# Mutating a minibinder against a DUF4625 protein

The target, a DUF4625 domain-containing protein from a Chitinophagaceae bacterium: MRRYLLIATALILVVACGKDKLATKPSIKLKSTSGSFIPSGGGFSAELEFADKEGDISNTLFIQKIRTNKKVVPTIRDTFSLEVAEFNRTSRGNIRINLSYQNHLVSAINPPNLGGNPPVYEDDSLIIRFVLRDLGGNVSDTVSTSAIVVSRN

The starting design, a 71-residue minibinder: GKIYLRLGDLNELYDIDIIYDDDNRRFYYVDDDGNIREMDEELKELVRRILRINIEIFGDEELEEILELMQ

Modelled complex:
Amino acid sequence: MRRYLLIATALILVVACGKDKLATKPSIKLKSTSGSFIPSGGGFSAELEFADKEGDISNTLFIQKIRTNKKVVPTIRDTFSLEVAEFNRTSRGNIRINLSYQNHLVSAINPPNLGGNPPVYEDDSLIIRFVLRDLGGNVSDTVSTSAIVVSRN
Amino acid sequence: GKIYLRLGDLNELYDIDIIYDDDNRRFYYVDDDGNIREMDEELKELVRRILRINIEIFGDEELEEILELMQ
Repeated sequence: MRRYLLIATALILVVACGKDKLATKPSIKLKSTSGSFIPSGGGFSAELEFADKEGDISNTLFIQKIRTNKKVVPTIRDTFSLEVAEFNRTSRGNIRINLSYQNHLVSAINPPNLGGNPPVYEDDSLIIRFVLRDLGGNVSDTVSTSAIVVSRN
Repeated sequence: GKIYLRLGDLNELYDIDIIYDDDNRRFYYVDDDGNIREMDEELKELVRRILRINIEIFGDEELEEILELMQ
């Protein structure tokens, strides 16, 4: 009786050591976007696929917009965070992000007037970057869209 | 030139944007009425915290440069 109790204790310690392995980072992949040209008043959507080994998820999705407008402001950074409301024990799923024209897509500045009659304004140009952080604080690699053009005309 | 920096968490909560004037090496903020104002130390520290989080998350070298300029 005492001999197999010692063996069982040793097995428990080995399992406990295995539980001390370094946590793996979550992964995300850009599955689709609604397009790379957004007409005036139009929205943008993206679908991300995620996986997280722990399967105990209330994740934070970080979103960065990098603006690449050419004429007035060479670098504009927009960053915000969105909490993914998943309380179930799931190790994978999909996140759909919907960005509105006025609140998310157009820049903070009035578009430059490029001239003409009627006037033509410079469109916004941006890349959207995503990073997922799990409850353990592990962050995914960054996933980026291609260039997106948002009409200001 | 001027660099406009919209930090979404700061803009959503307080409706302000940050301007860096590269010619004068000075930081300003734009209030909700569109007025340009000098930043006090409390706002600078809040912006530094937001920048550090975004640098850590995204590894954005341009934000690192901005943070160094803001000290």

The binder's first strand pairs with the target's strand at Arg77 and Thr79. Its first helix lays Ile57 and Phe58 over the target's Phe62 and Val131, and the following loop and second helix gather around the target's Arg77. All structures and effects here are computed, not measured. Each mutant is compared with the baseline, the best design so far.

1. Leu5 to Lys with Phe58 to Leu probably costs a great deal of affinity. Leu5 rests against the target's Arg77, while Phe58 covers a patch including the target's Phe62, Ile63 and Val131. The mutant cannot be placed reliably. Charge repulsion or the loss of the ring could be responsible.

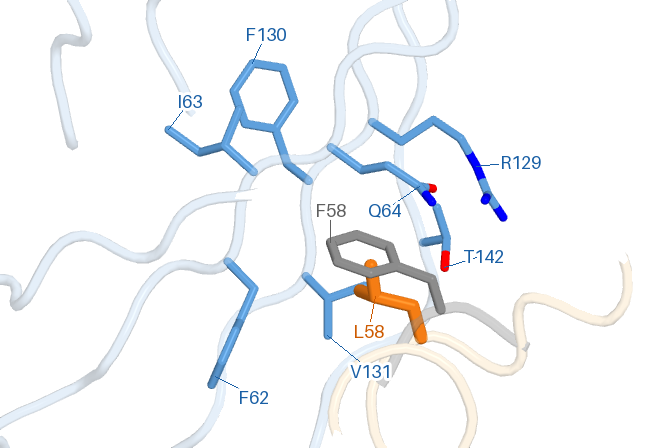
Phe58 to Leu on the baseline pose near the target's Phe62 and Val131, with the old side chain gray, the new one orange and target residues blue. These views use one predicted model apiece and draw its polar contacts as dashes; the description keeps to bonds found in a majority of the models.

2. The predicted affinity with Ile18 to Val and Lys44 to Leu roughly equals the baseline's. Neither position, in the second strand and first helix respectively, holds a contact before or after, although the pose moves.

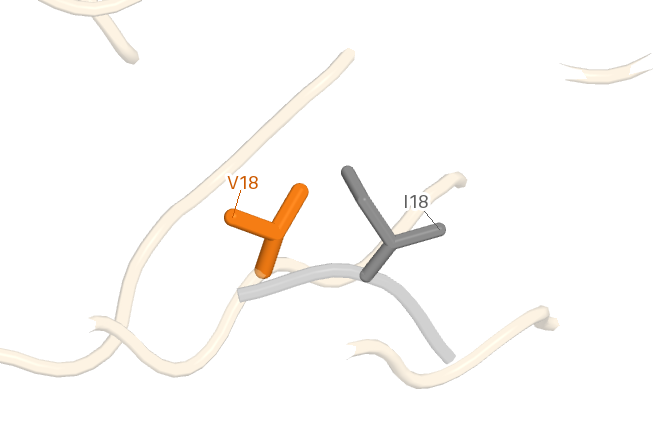
Ile18 to Val, with no target residue close enough to draw.

3. Leu5 to Tyr likely leaves the interface about as good as before. The binder shifts, and this strand position trades the target's Arg77 for Ile76. A large, uncharged side chain seems acceptable here, but the starting design stays.

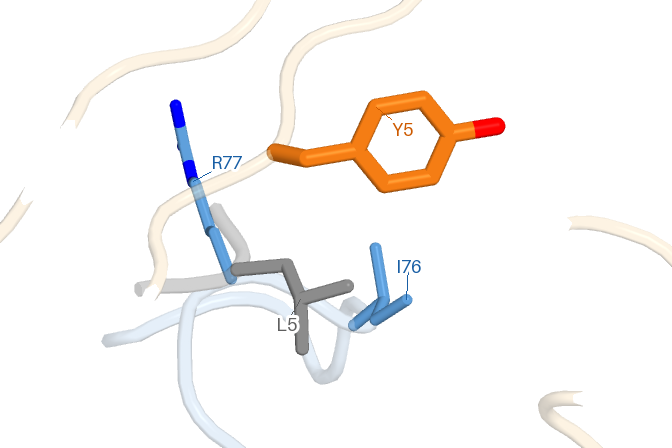
Leu5 to Tyr beside the target's Ile76 and Arg77.

4. Leu10 to Phe with Glu62 to Gln increases predicted affinity. Leu10, in a loop, has no lasting contact, and Phe only grazes the target's Ser81. In the second helix, Gln62 swaps a salt bridge to the target's Arg77 for a hydrogen bond. Neither mutation can take sole credit, and both enter the baseline.

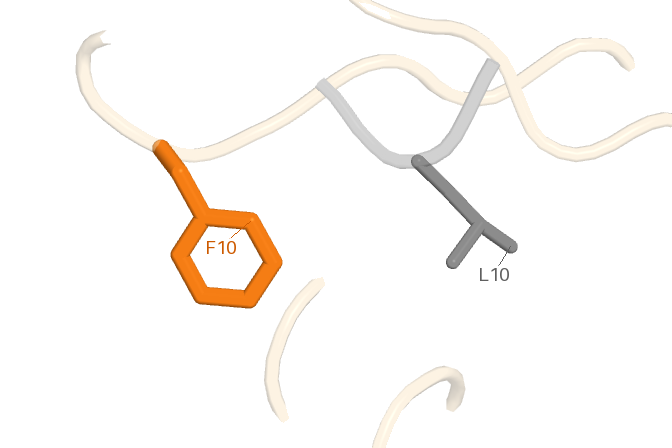
Leu10 to Phe, with the old binder on the new pose and no target residue nearby.

5. My read on Asp9 to Glu, Asp60 to Phe and Ile66 to Phe is a probable large loss, with no dependable pose. Asp9 and Ile66 only skim the target. The likelier culprit is losing Asp60, a loop residue that hydrogen-bonds to the target's Gln64 and forms a salt bridge with its Arg77.

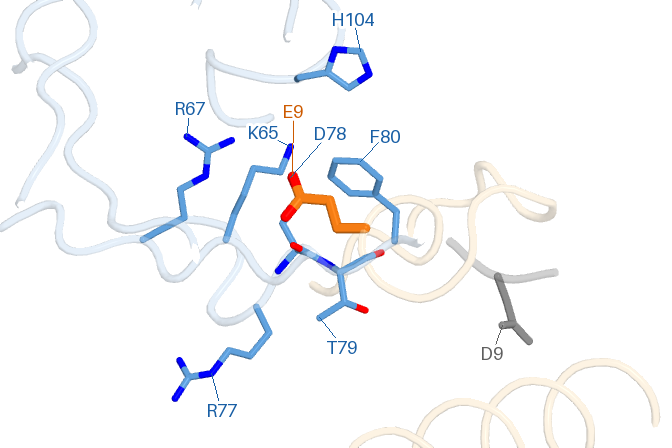
Asp9 to Glu on the baseline pose, near the target's Thr79, Phe80 and His104.

6. With Leu7 to His, Asp9 to Tyr and Asp60 to Gln, predicted affinity trails the baseline's. The binder moves, letting His7 meet the target's Phe80 and Tyr9 brush its His104. However, Gln60 keeps neither of the aspartate's polar bonds, and the binder's Arg6 loses a backbone bond to the target's Thr79. Those losses may outweigh the gains.

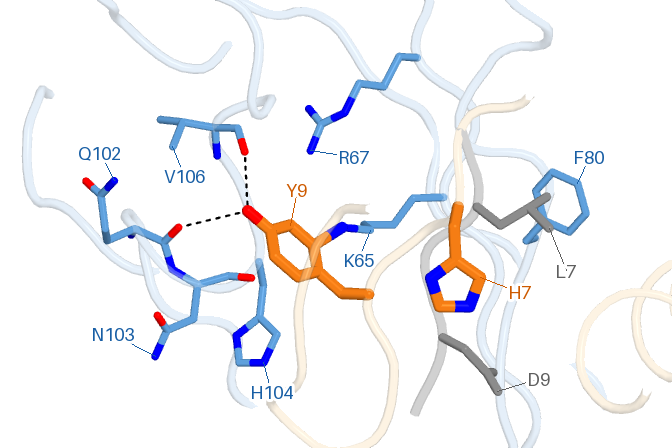
Asp9 to Tyr and Leu7 to His near the target's Phe80 and His104, with the old binder on the new pose.

7. Gln62 to Leu likely makes a far better interface. Leu gives up the hydrogen bond to the target's Arg77 but still lies against it, plausibly suiting the hydrocarbon part of arginine's side chain. The pose adjusts, bringing the binder's Phe10 onto the target's Phe62 and giving Gly8 another hydrogen bond to the target's Thr79. Leu62 joins the baseline.

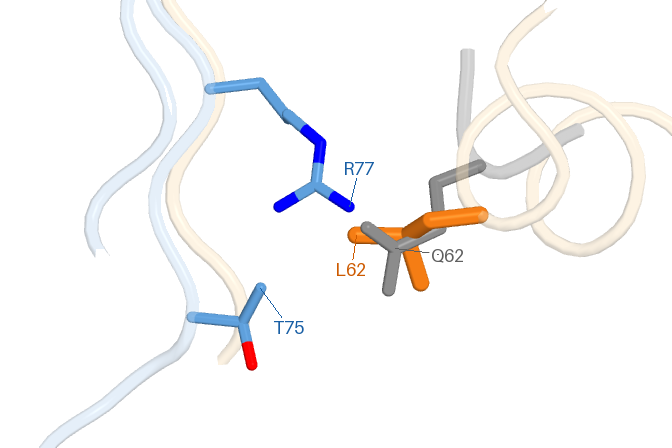
Gln62 to Leu beside the target's Thr75 and Arg77.

8. Asp60 to Asn sharply decreases predicted affinity, and the binder finds no settled position. Asn is nearly the same shape and can still hydrogen-bond, but it is neutral. That points to the salt bridge with the target's Arg77 as what matters.

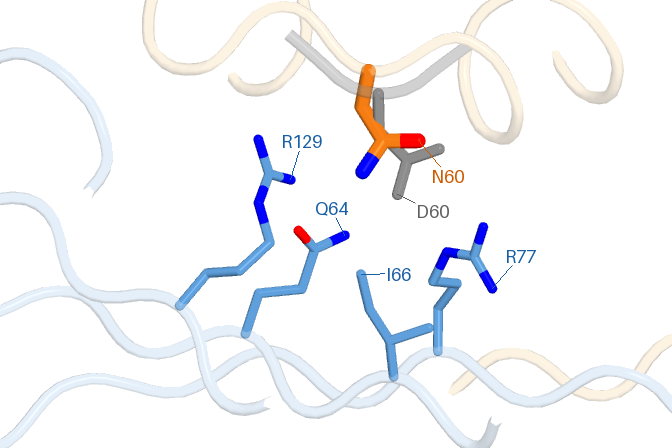
Asp60 to Asn on the baseline pose, near the target's Gln64, Arg77 and Arg129.

9. Asn11 to Tyr with Asp22 to Glu is probably a loss. Neither loop position engages the target in either form, but the neighboring Phe10 comes off the target's Phe62, Thr79 and Phe80. A bulky residue at 11 may disturb that loop.

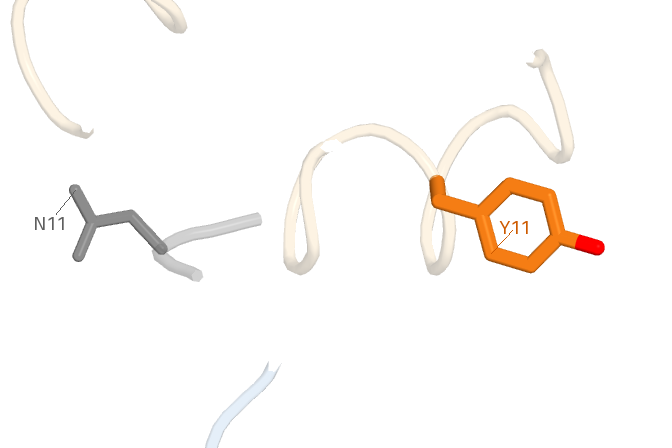
Asn11 to Tyr, with the old binder on the new pose and no target residue nearby.

10. The modelled affinity with Tyr4 to Leu, Phe10 to His and Ile57 to Tyr falls far below the baseline's. In a shifted pose, position 4 changes backbone partners from the target's Thr75 and Arg77 to Ile76. His10 retains little of the phenylalanine's broad contact. Tyr57 leaves the target's Val131 and gains hydrogen bonds to its Arg133 and Thr142, apparently too little compensation.

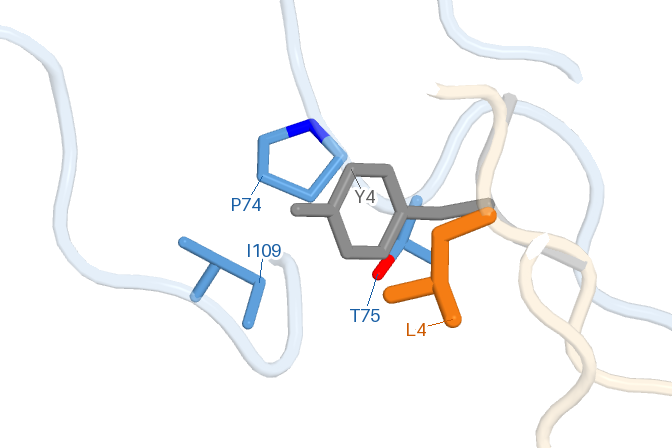
Tyr4 to Leu near the target's Pro74, Thr75 and Ile109, with the old binder on the new pose.

11. Leu5 to Lys, now alone, likely makes a far worse interface, and no convincing complex forms. It replaces a nonpolar contact with a positive charge beside the target's Arg77, so repulsion is a reasonable explanation. This mutation could account for the first mutant's result without any effect from position 58.

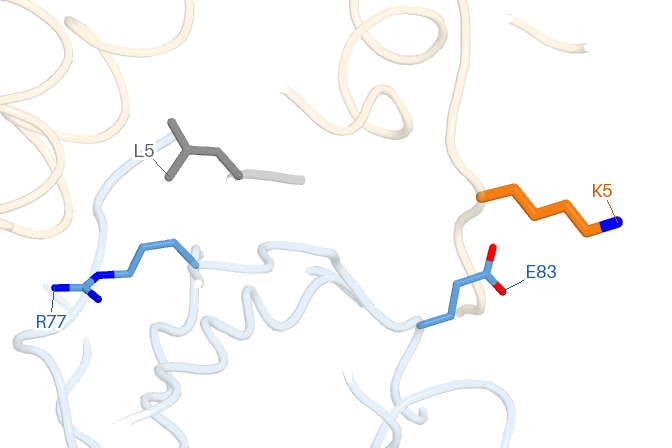
Leu5 to Lys on the baseline pose, near the target's Arg77 and Glu83.

12. Arg6 to Tyr, Leu7 to Val and Gly59 to Ala together greatly reduce predicted affinity. Tyr6 keeps the backbone pairing but loses the arginine's contact with the target's Asp78, perhaps a favorable meeting of charges. Val7 remains marginal, and position 59 stays off the interface, though losing glycine could strain its loop. The binder's Gly8 also drops a hydrogen bond to the target's Thr79.

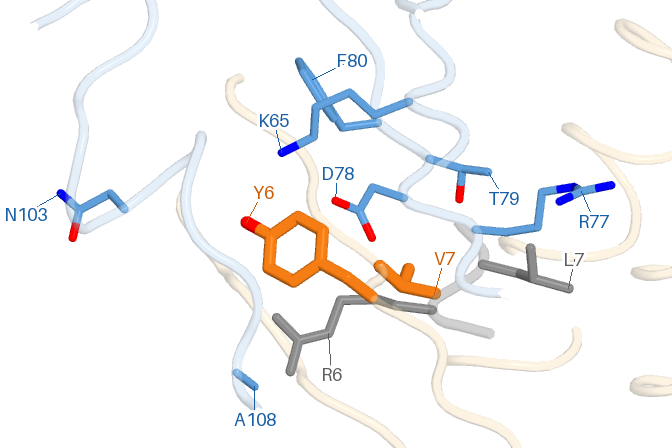
Arg6 to Tyr and Leu7 to Val near the target's Arg77, Asp78 and Thr79.

13. I read Asp22 to Glu, Ile53 to Glu and Glu56 to Lys as a probable gain. None of these positions, one in a loop and two in the first helix, holds a contact before or after, and the binder's Tyr4 even leaves the target's Pro74. The contacts don't explain this result. All three are carried forward.

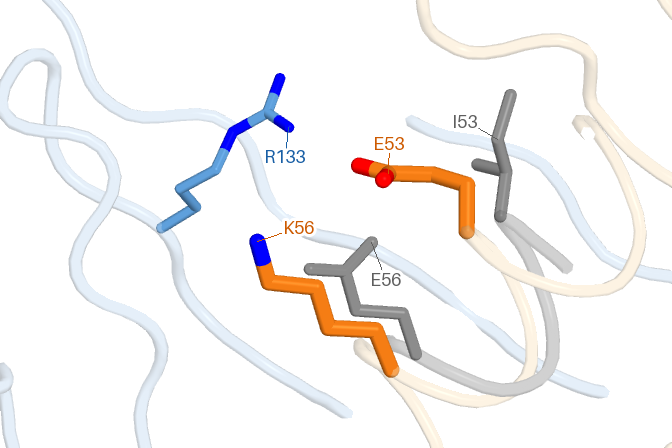
Ile53 to Glu and Glu56 to Lys near the target's Arg133.

14. With Ile3 to Leu, expected affinity lags far behind the baseline's. Ile3 sits on the target's Ile76, whereas Leu merely brushes its Thr75. The strand appears to slide: the binder's Gly8 pairs with the target's Ser81, and Phe10 leaves the target's Phe62 and Thr79. Isoleucine branches close to the backbone, which suits strands and may hold this one in register.

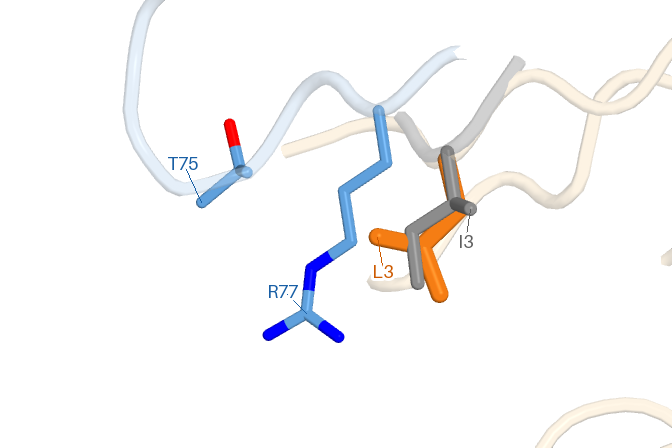
Ile3 to Leu near the target's Thr75 and Arg77, with the old binder on the new pose.

15. Ile3 to Leu, Leu5 to Glu and Phe10 to Tyr likely give a much poorer interface, with no trustworthy placement. All three alter residues lying against the target. Since Leu3 is already costly alone, we learn little about an acid beside the target's Arg77 or a hydroxyl near its Phe62.

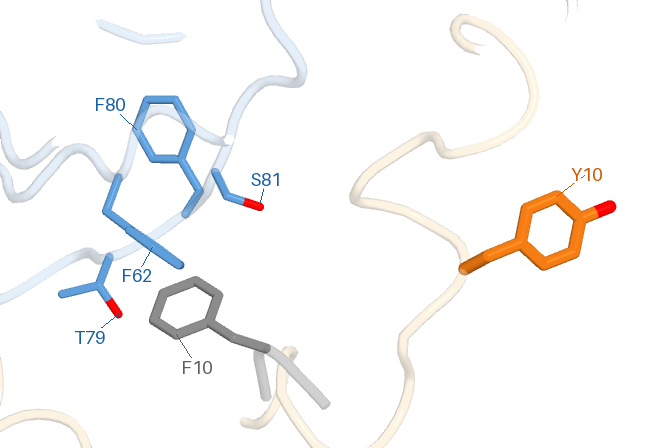
Phe10 to Tyr on the baseline pose, near the target's Phe62, Thr79, Phe80 and Ser81.

16. Tyr4 to Ile with Phe58 to Asn steeply lowers predicted affinity and leaves the pose unresolved. Tyr4 lies on the target's Thr75 and pairs with its Ile76 backbone. Phe58 spans the target's Phe62, Ile63, Gln64, Thr79 and Val131, which small, polar Asn would struggle to cover. I suspect Asn58, but the effects aren't separated.

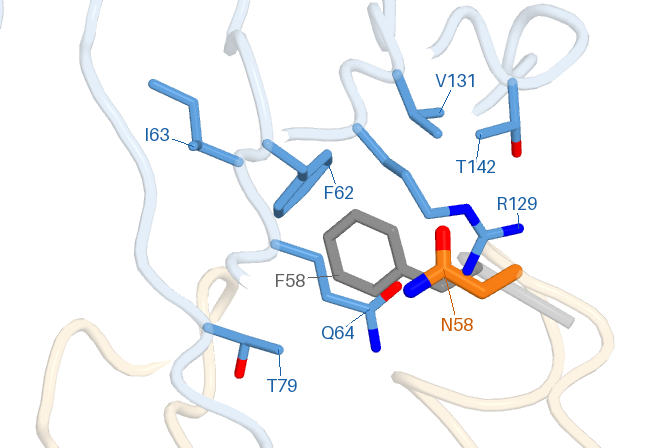
Phe58 to Asn on the baseline pose, near the target's Phe62, Gln64 and Val131.

17. Tyr4 to Val, Leu5 to Gln and Glu53 to Thr probably bring a large loss, and the binder's position is uncertain. Glu53 has no stable contact to lose. Shrinking the side chain on the target's Thr75 and making the one on its Arg77 polar are the more plausible causes.

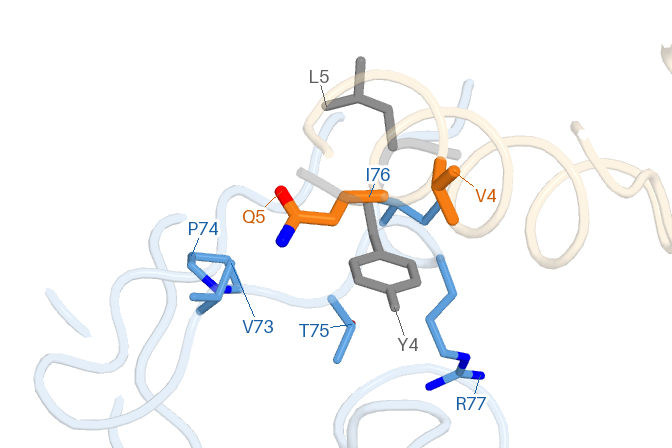
Leu5 to Gln and Tyr4 to Val near the target's Thr75, Ile76 and Arg77.

The best design is mutant 13, which carries Phe10, Glu22, Glu53, Lys56 and Leu62. Its interface is confidently modelled and predicted to be far better than the starting one.

Its sequence: GKIYLRLGDFNELYDIDIIYDEDNRRFYYVDDDGNIREMDEELKELVRRILRENIKIFGDELLEEILELMQ

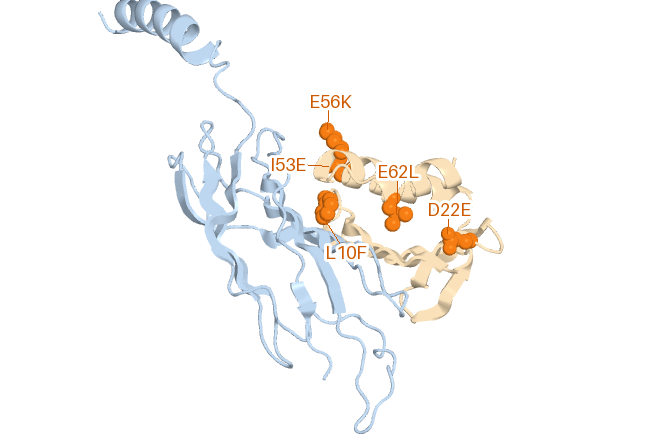
The final complex, with the target pale blue, the binder pale orange and side chains that differ from the start as orange spheres.

For this target, the predictions favor a strand that pairs through binder residues 4, 6 and 8 with the target's Ile76, Arg77 and Thr79. Ile is preferred at binder position 3. Tyr4 and Arg6 seem worth keeping, though they are only ever replaced alongside other mutations.

Around the target's Arg77, they favor one negative charge, the binder's Asp60, with nonpolar company from Leu5, Leu62 and Leu63. The target's Phe62 and Val131 patch appears to want large hydrophobic side chains, supplied by the binder's Phe10, Ile57 and Phe58.

The clearest things to avoid in the binder are Leu at 3, Lys at 5 and a neutral residue at 60. Evidence against polar replacements at 10 and 58 is weaker, since it comes only from combined mutations.